# Tuning a nanobody against holo-[acyl-carrier-protein] synthase

The starting design is a 119-residue nanobody modelled against holo-[acyl-carrier-protein] synthase from the Microgenomates group.

Target sequence: MKIACGVDLVYLPRFKKSLKNGGDNFLRRIYHDKELKKTDTAHLAGIFAAKEAVIKALSLPVDSWQDISIDYKSNGAPEVKILSLKSSILNHSLSISHDGNYVIAQFTALY

Starting nanobody: QVQLVESGGGLVQAGGSLRLSCAASGSISGAGEMGWYRQAPGKQRELVAAITGGGRTHYADSVKGRFTISRDNAKNTVYLQMNSLKPGDTAVYYCNLWRIIRGEYYEYWGQGTQVTVSS

This is the structural model for those sequences.
């Protein structure tokens, strides 16, 4: 039994600049269509941070954003699905927090 | 800081094959998606094929089954094997690299290589 953890911190003004500079290419490479229902910077940065945390925790390729899907429960809690990974993960959890100009995501997996 | 240099273009008969190469110079450390776009006279530039650092590929419908993209991360080089070429494949082919590093977007283009398919 092993534990994996990943965290990512995103500075919103820098992320907003990347959204502007990358445009549709940035969006198409990182997000699934269903993740783009809300397009405010904080929301998109939260999803990006979550995907980065998963990639770090599981040592996925650095550009694997499309292999990860983020959704939300009715109570607002985030859920993650890893589309490229076989089910050797016993359990996992994702949390996303926002404060001021920052978004942080933490992903933990037991496998 | 990153330069992309295409090679392998030229004139070929319909039904023939060509292999394009794109070498990236500079420090790109295996990250980022590389790909090929093409632009025919009077048309907009369109994606042909793309490959991630991890090897996941994507193709335009018009080239599926005929073109194969591959990548040699040790040489920072991407290849496009073009088989069963048609006159409609005639275009300037551009190499592209983009990546996101620490939340910042970077994109680079080559100067292009001409592919001409005669009937």
């Amino acid at each position: 039994m092993k534990i994996a953890c990943g965290v990512d911190l995103v500075y919103l003004p820098r992320f907003k600049k990347s959204l502007k500079n990358g445009g549709d290419n940035f969006l198409r490479r990182i997000y699934h269509d269903k993740e783009l229902k809300k397009t405010d910077t904080a929301h998109l940065a939260g999803i990006f941070a979550a995907k980065e945390a998963v990639i770090k925790a599981l040592s996925l390729p650095v550009d694997s954003w499309q292999d990860i899907s983020i959704d939300y429960k009715s109570n607002g809690a985030p859920e993650v699905k890893i589309l490229s990974l076989k089910s050797s993960i016993l359990n996992h959890s994702l949390s996303i927090s926002h404060d001021g100009n920052y978004v942080i995501a933490q992903f933990t997996a037991l496998y | 800081q990153v330069q992309l240099v295409e090679s392998g273009g030229g004139l070929v008969q319909a039904g023939g094959s060509l292999r394009l190469s794109c070498a990236a110079s500079g420090s790109i450390s295996g990250a980022g998606e590389m790909g090929w776009y093409r632009q025919a006279p009077g048309k907009q530039r369109e994606l042909v094929a793309a490959i991630t650092g991890g090897g996941r590929t994507h193709y335009a419908d018009s080239v599926k089954g005929r073109f194969t993209i591959s990548r040699d991360n040790a040489k920072n080089t991407v290849y496009l094997q073009m088989n069963s070429l048609k006159p409609g494949d005639t275009a300037v082919y551009y190499c592209n690299l983009w990546r996101i590093i620490r939340g910042e977007y970077y994109e680079y283009w080559g100067q292009g290589t001409q592919v001409t398919v005669s009937s």

Numbering runs sequentially along each chain rather than following an antibody scheme. Every binding verdict here, like every structure, comes from computation rather than measurement.

In the binder's CDR1 loop, E33 forms a salt bridge with target R29. In CDR2, T52 and G53 meet target D63, while R56 pairs with target D67. In CDR3, W98 rests on target R29 and W65, and I100 on target F26, I30 and W65. Further along, G103, E104 and Y105 reach target residues from R14 to F26.

Each round mutates the baseline, meaning the best design so far.

## Round 1: E33K

Does the E33K variant lose or gain affinity relative to the baseline?

Prediction: It loses affinity, so the starting design stays.

Lysine puts a positive charge where glutamate paired with target R29, plausibly turning attraction into repulsion. The variant cannot be placed reliably on the target.

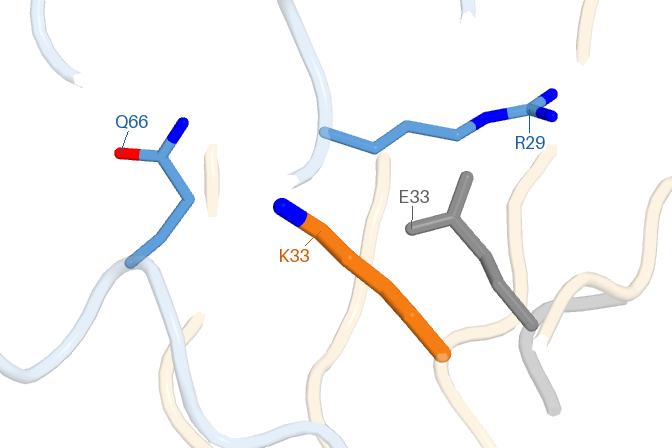
E33K near target R29 and Q66, with the old side chain gray, the new one orange and target residues blue. Here and below, any dashes link polar atoms that lie close in one sampled model; the discussion ignores those that don't recur across predictions.

## Round 2: E33V, H58D and Y105L

With E33V, H58D and Y105L, does the binder still hold onto the target as well as before?

Prediction: Yes, and far better. All three mutations enter the baseline.

V33 gives up the salt bridge and only grazes target R29 and D63. D58 forms a salt bridge with target R28, where histidine had no steady partner. Y105 lay against target N21, G22 and F26, whereas L105 rests on target S18 and makes a backbone hydrogen bond to it. Binder R56 also gains contact with target Q66. The new charge pair may help, but the mutations' effects cannot be separated.

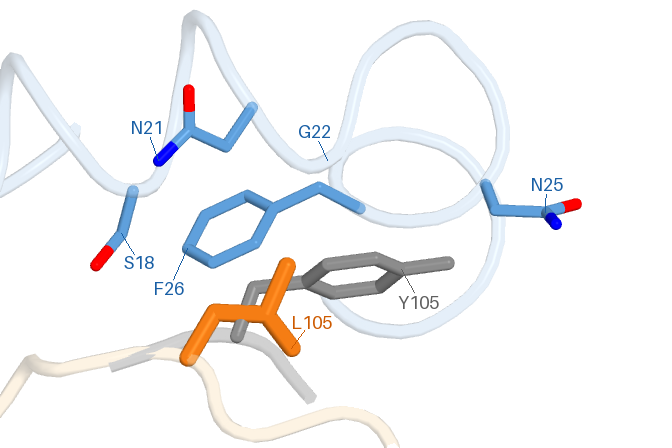
Y105L with target S18, N21, G22, N25 and F26.

## Round 3: G30L, R56L and L105H

What happens to binding if G30L, R56L and L105H are introduced?

Prediction: Binding decreases sharply, and the baseline stands.

G30L adds bulk where glycine brushed target V62. R56L removes the charge that paired with target D67, and L105H puts a polar ring where leucine met target S18. Any could be costly, and no dependable pose emerges.

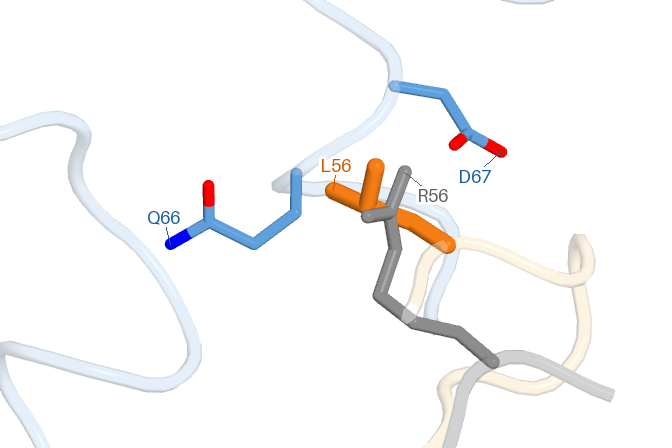
R56L with target Q66 and D67.

## Round 4: G32D

Is G32D worth making in the binder?

Prediction: Probably not; binding is expected to fall steeply. G32 stays.

Glycine lightly touches target D63. The variant's placement is uncertain, but aspartate could both crowd and repel that acidic neighbour.

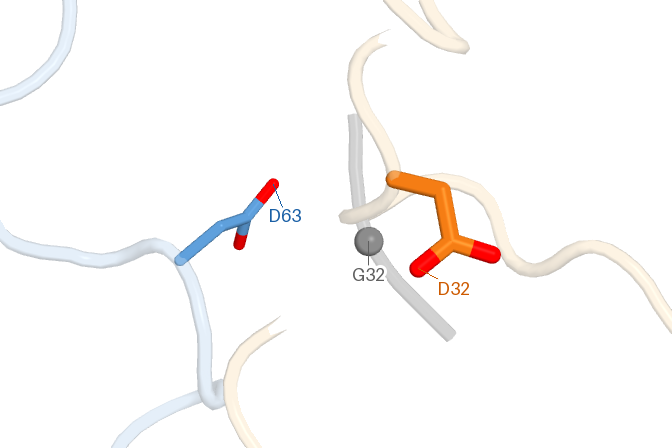
G32D with target D63.

## Round 5: E104D

What happens to binding when the binder carries E104D?

Prediction: It probably deteriorates greatly, so E104 remains.

Like glutamate, the shorter aspartate lies against target R14, and it adds a salt bridge there. Binder Y37 also gains a hydrogen bond to target R29. These apparently helpful contacts do not explain the loss.

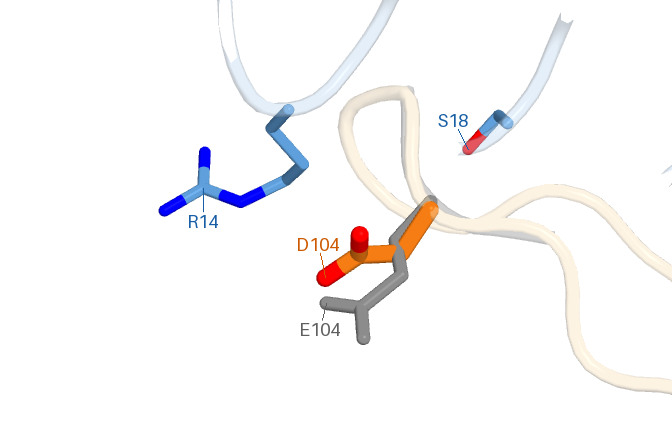
E104D with target R14 and S18.

## Round 6: G32V and R56K

What would you expect G32V and R56K to do to binding strength, if anything?

Prediction: Probably weaken it severely. Neither is kept.

Valine adds a branched side chain where glycine skimmed target D63. Lysine keeps the positive charge but lacks the broad, flat tip of arginine, which may suit target Q66 and D67. Without a reliable pose, both remain suspects.

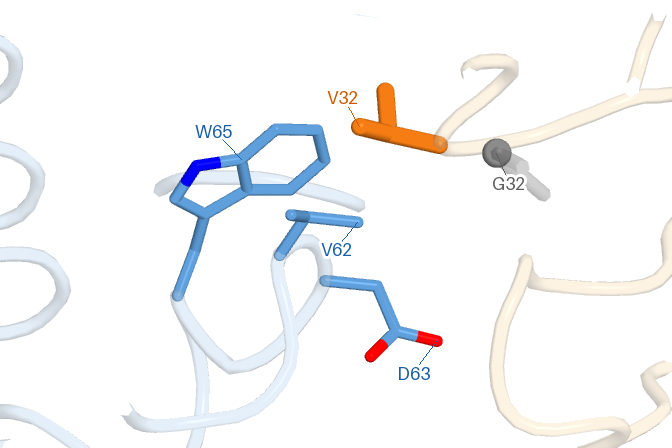
G32V with target V62, D63 and W65.

## Round 7: E104Y

Does E104Y lose or gain affinity relative to the baseline?

Prediction: Neither, to any clear degree. The baseline keeps E104.

Tyrosine preserves the contact with target R14 and also reaches target K17. A negative charge therefore seems dispensable here. Given the aspartate result, reach may matter more.

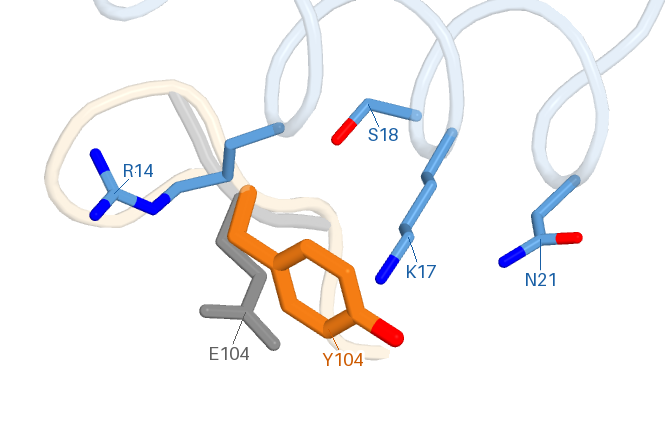
E104Y with target R14, K17, S18 and N21.

## Round 8: I100V and L105Y

Does the variant with I100V and L105Y hold on as well as the baseline?

Prediction: No, it holds on far less well and is set aside.

I100 sits against a hydrophobic patch of target F26, I30, F48 and W65, and valine shortens it by one carbon. Tyrosine restores a large ring where leucine met target S18. The variant has no trustworthy pose, leaving the cause unresolved.

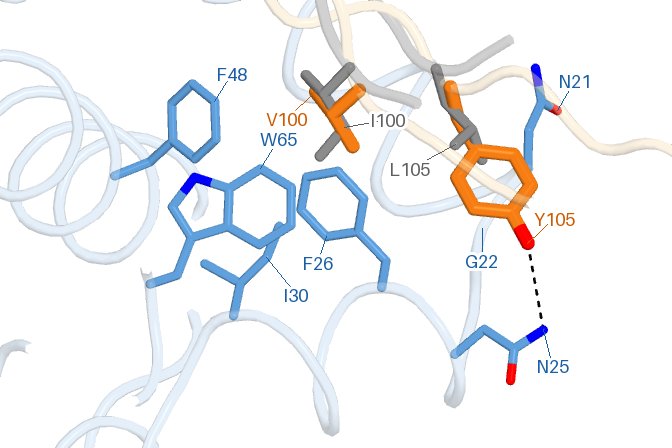
I100V and L105Y with target N21, F26, I30, F48 and W65.

## Round 9: W98F and I100V

Suppose W98F and I100V are introduced. What happens to binding?

Prediction: Binding increases, and both mutations join the baseline.

F98 keeps tryptophan's contacts with target F26, R29 and W65 and adds target I30. V100 lets go of that residue but retains target F26, F48 and W65. Elsewhere, binder L47 meets target R28, D58 adds a salt bridge to target R29, and L105 reaches target N21.

The smaller pair may let the binder settle more snugly. Since I100V also appears in round 8, its accompanying mutation evidently matters.

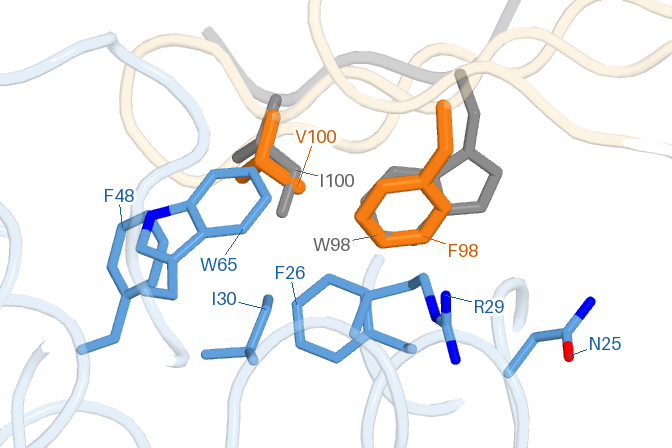
W98F and I100V with target F26, R29, I30, F48 and W65.

## Round 10: V100F and E104D

Are V100F and E104D worth making together?

Prediction: Probably not; a large fall in binding is expected. The baseline is unchanged.

Phenylalanine may overfill valine's place against target F26, F48 and W65, although the variant's position is uncertain. E104D, beside target R14, was already unfavorable alone, so V100F cannot be singled out.

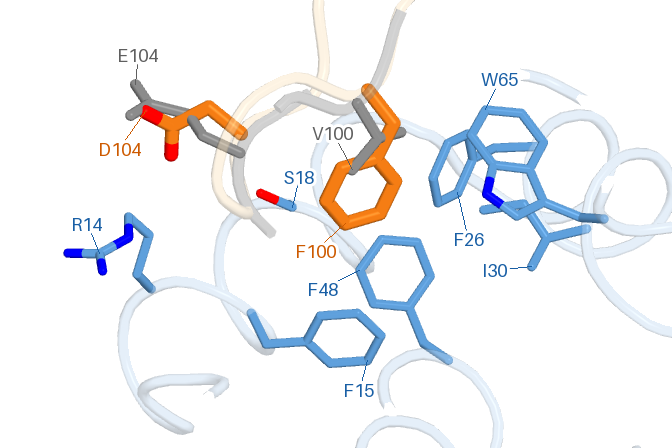
V100F and E104D with target R14, F26, F48 and W65.

## Round 11: A31D

How does binding respond when the binder carries A31D?

Prediction: It probably deteriorates sharply. A31 stays.

Alanine has no steady target contact and the variant has no reliable placement, so contacts offer no explanation. An added negative charge may be unwelcome in a loop that passes target D63.

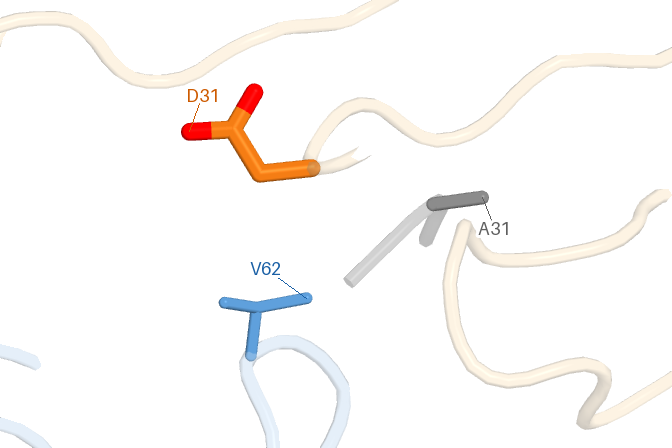
A31D with target V62.

## Round 12: G32L

What, if anything, should G32L do to binding strength?

Prediction: Probably weaken it greatly. Glycine is retained.

Leucine, like aspartate and valine before it, yields no convincing pose. With charged and nonpolar replacements both faring badly, the likely issue is limited room near target D63, or a backbone shape that favors glycine.

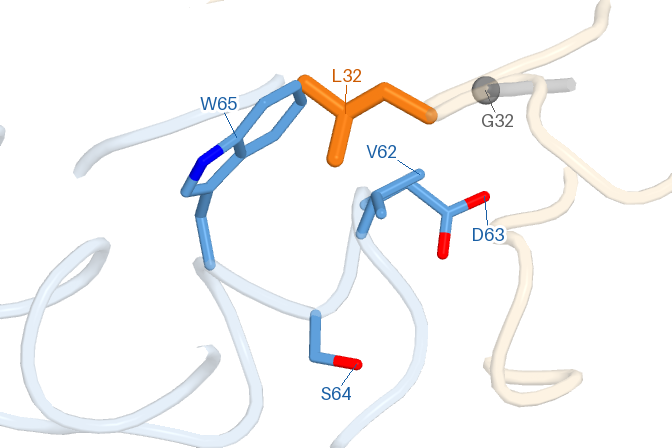
G32L laid onto the earlier design's pose, with target V62, D63, S64 and W65.

## Round 13: G54D

Does the G54D variant gain or lose affinity?

Prediction: It loses a great deal, and G54 remains.

Glycine makes only glancing contact with target P61 and D63. Aspartate might crowd this loop or be repelled by its negative charge, though no firm pose supports either idea.

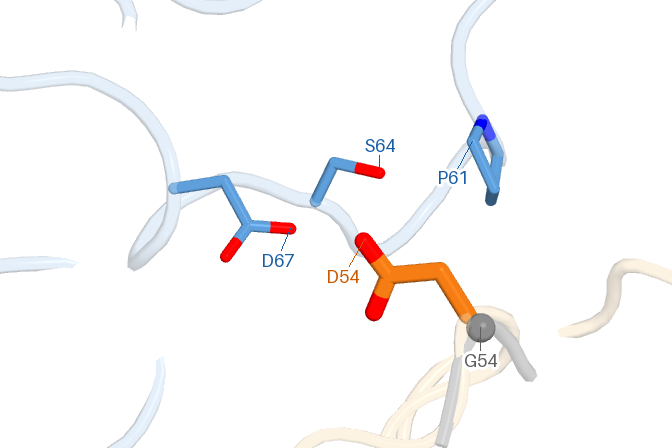
G54D laid onto the earlier design's pose, with target P61, S64 and D67.

## Round 14: G53T

Does the G53T variant still grip the target as well as before?

Prediction: Yes, and even better. T53 enters the baseline.

Glycine offered only a backbone hydrogen bond to target D63. Threonine keeps it, adds another hydrogen bond and nestles against the same residue. Binder V33 also gains a backbone hydrogen bond to target D63. A small hydroxyl-bearing side chain suits an aspartate partner, which plausibly explains the gain.

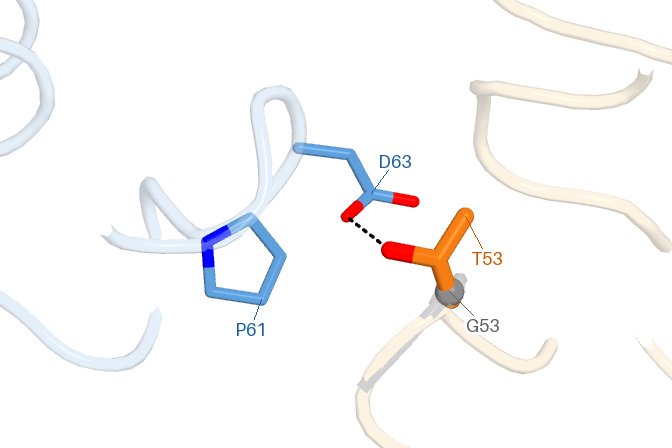
G53T with target P61 and D63.

## Round 15: F98V, V100E and L105A

What happens to binding on introducing F98V, V100E and L105A?

Prediction: Binding decreases drastically. None is carried forward.

F98V removes the ring lying against target F26, R29, I30 and W65. V100E brings charge to the hydrophobic patch, and L105A trims a side chain that touches target S18, N21 and F26. The variant cannot be placed with confidence, but lost nonpolar packing is a reasonable inference.

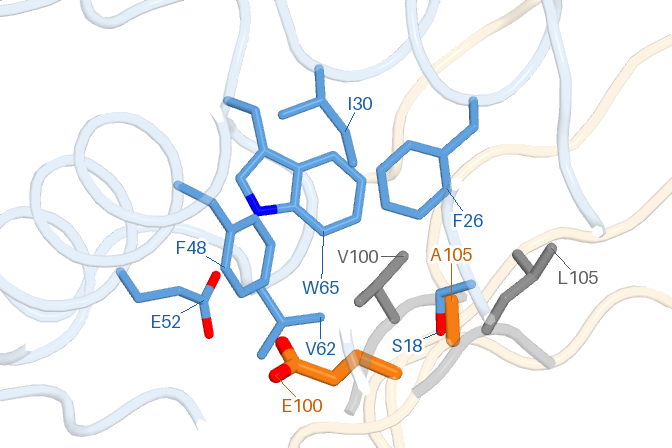
V100E and L105A laid onto the earlier design's pose, with target S18, F26, F48 and W65.

## Round 16: V33R

Would V33R be worthwhile?

Prediction: Probably not; binding is expected to drop steeply. V33 stays.

Arginine keeps valine's backbone hydrogen bond to target D63 and its contact with target R29, but sets positive charges close together. Binder Y37 loses its hold on target N25, and L47 leaves target R28. Repulsion and bulk may shift the binder, outweighing a new contact between T53 and target P61.

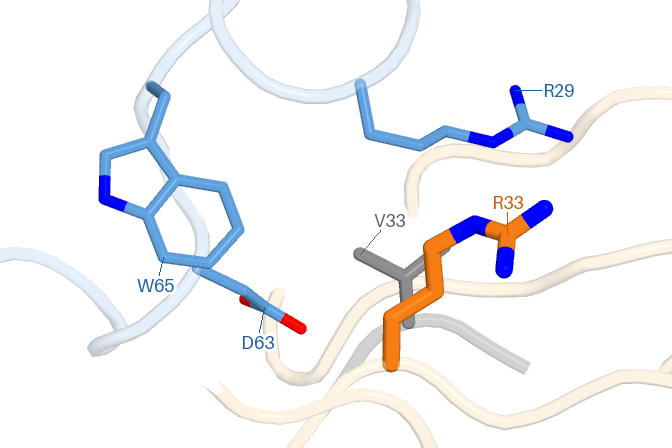
V33R with target R29, D63 and W65.

## Round 17: T52I and D58N

What becomes of binding when the binder carries T52I and D58N?

Prediction: It probably deteriorates severely, so the baseline holds.

Isoleucine still rests on target D63, as threonine did. Neutral N58, however, loses aspartate's salt bridges to target R28 and R29. Binder Y37, L47 and T53 also lose packing against target N25, R28 and D63, respectively. The missing charge is a likely contributor, though T52I may share the blame.

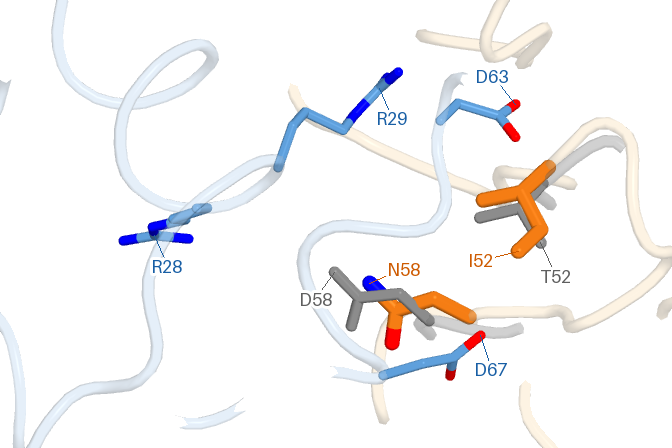
T52I and D58N with target R28, R29, D63 and D67.

## Round 18: V33E and R102G

What effect would you expect V33E and R102G to have on binding strength?

Prediction: They probably weaken it greatly. Neither is adopted.

E33 forms salt bridges with target R28 and R29, and binder Y37 and N96 gain hydrogen bonds to target R29. Yet D58 loses its bridge to target R29, suggesting that the acids compete. Meanwhile, G102 removes a like-charge encounter with target R14 but loses the backbone hydrogen bond to it, and may loosen CDR3. Either mutation could be responsible.

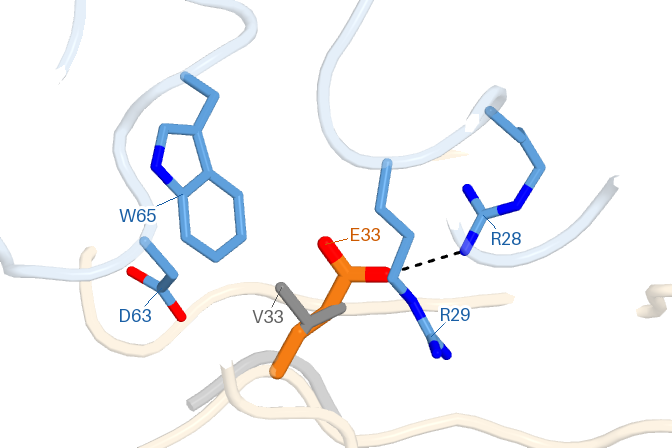
V33E with target R28, R29, D63 and W65.

## Round 19: D58E

Relative to the baseline, does D58E lose or gain affinity?

Prediction: It loses affinity, and D58 is kept.

The longer glutamate retains the salt bridge to target R29 but merely leans on target R28. Binder L47 loses contact with target R28, while Y37 trades packing on target N25 for a hydrogen bond to target R29. Aspartate's length seems better suited to engaging both arginines.

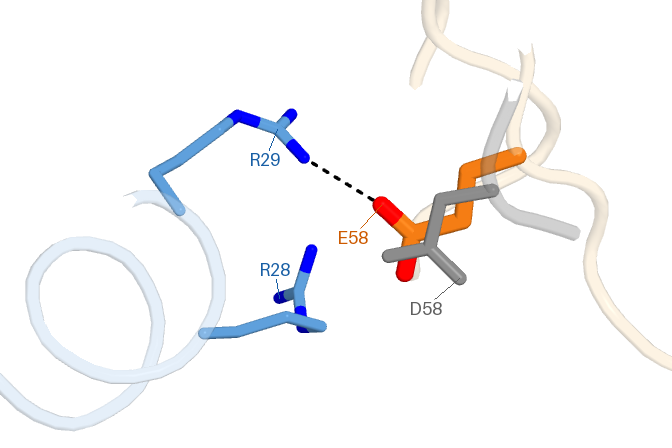
D58E with target R28 and R29.

## The resulting design

The best design comes from round 14 and carries E33V, G53T, H58D, W98F, I100V and Y105L. It is predicted to bind far better than the start, with a confidently modelled interface.

Final sequence: QVQLVESGGGLVQAGGSLRLSCAASGSISGAGVMGWYRQAPGKQRELVAAITTGGRTDYADSVKGRFTISRDNAKNTVYLQMNSLKPGDTAVYYCNLFRVIRGELYEYWGQGTQVTVSS

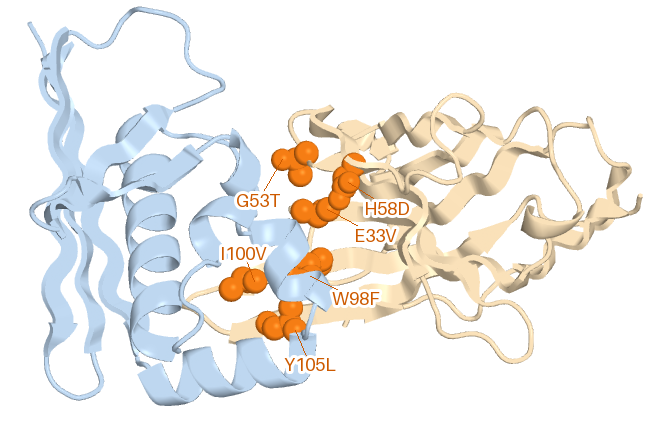
The whole final complex, with the target pale blue, the binder pale orange and side chains that differ from the start as orange spheres.

## What this target wants from a binder

The predictions favor moderately sized nonpolar side chains against target F26, I30, F48 and W65, supplied jointly by binder F98 and V100. Beside them, L105 covers target S18, N21 and F26.

Target R28 and R29 are best served by a short acid at binder position 58, supported by framework L47 and a neutral V33. Around target D63, the favored binder residues are T52 and hydrogen-bonding T53, while R56 pairs with target D67. Near target R14, binder position 104 accepts glutamate or tyrosine.

On the binder, the predictions argue against replacing G32, placing positive charge at 33, lengthening D58, or putting aspartate at 31, 54 or 104. Combined mutations also cast doubt on bulk or charge at 100 and on neutralizing 58. An extra salt bridge does not by itself ensure better predicted binding.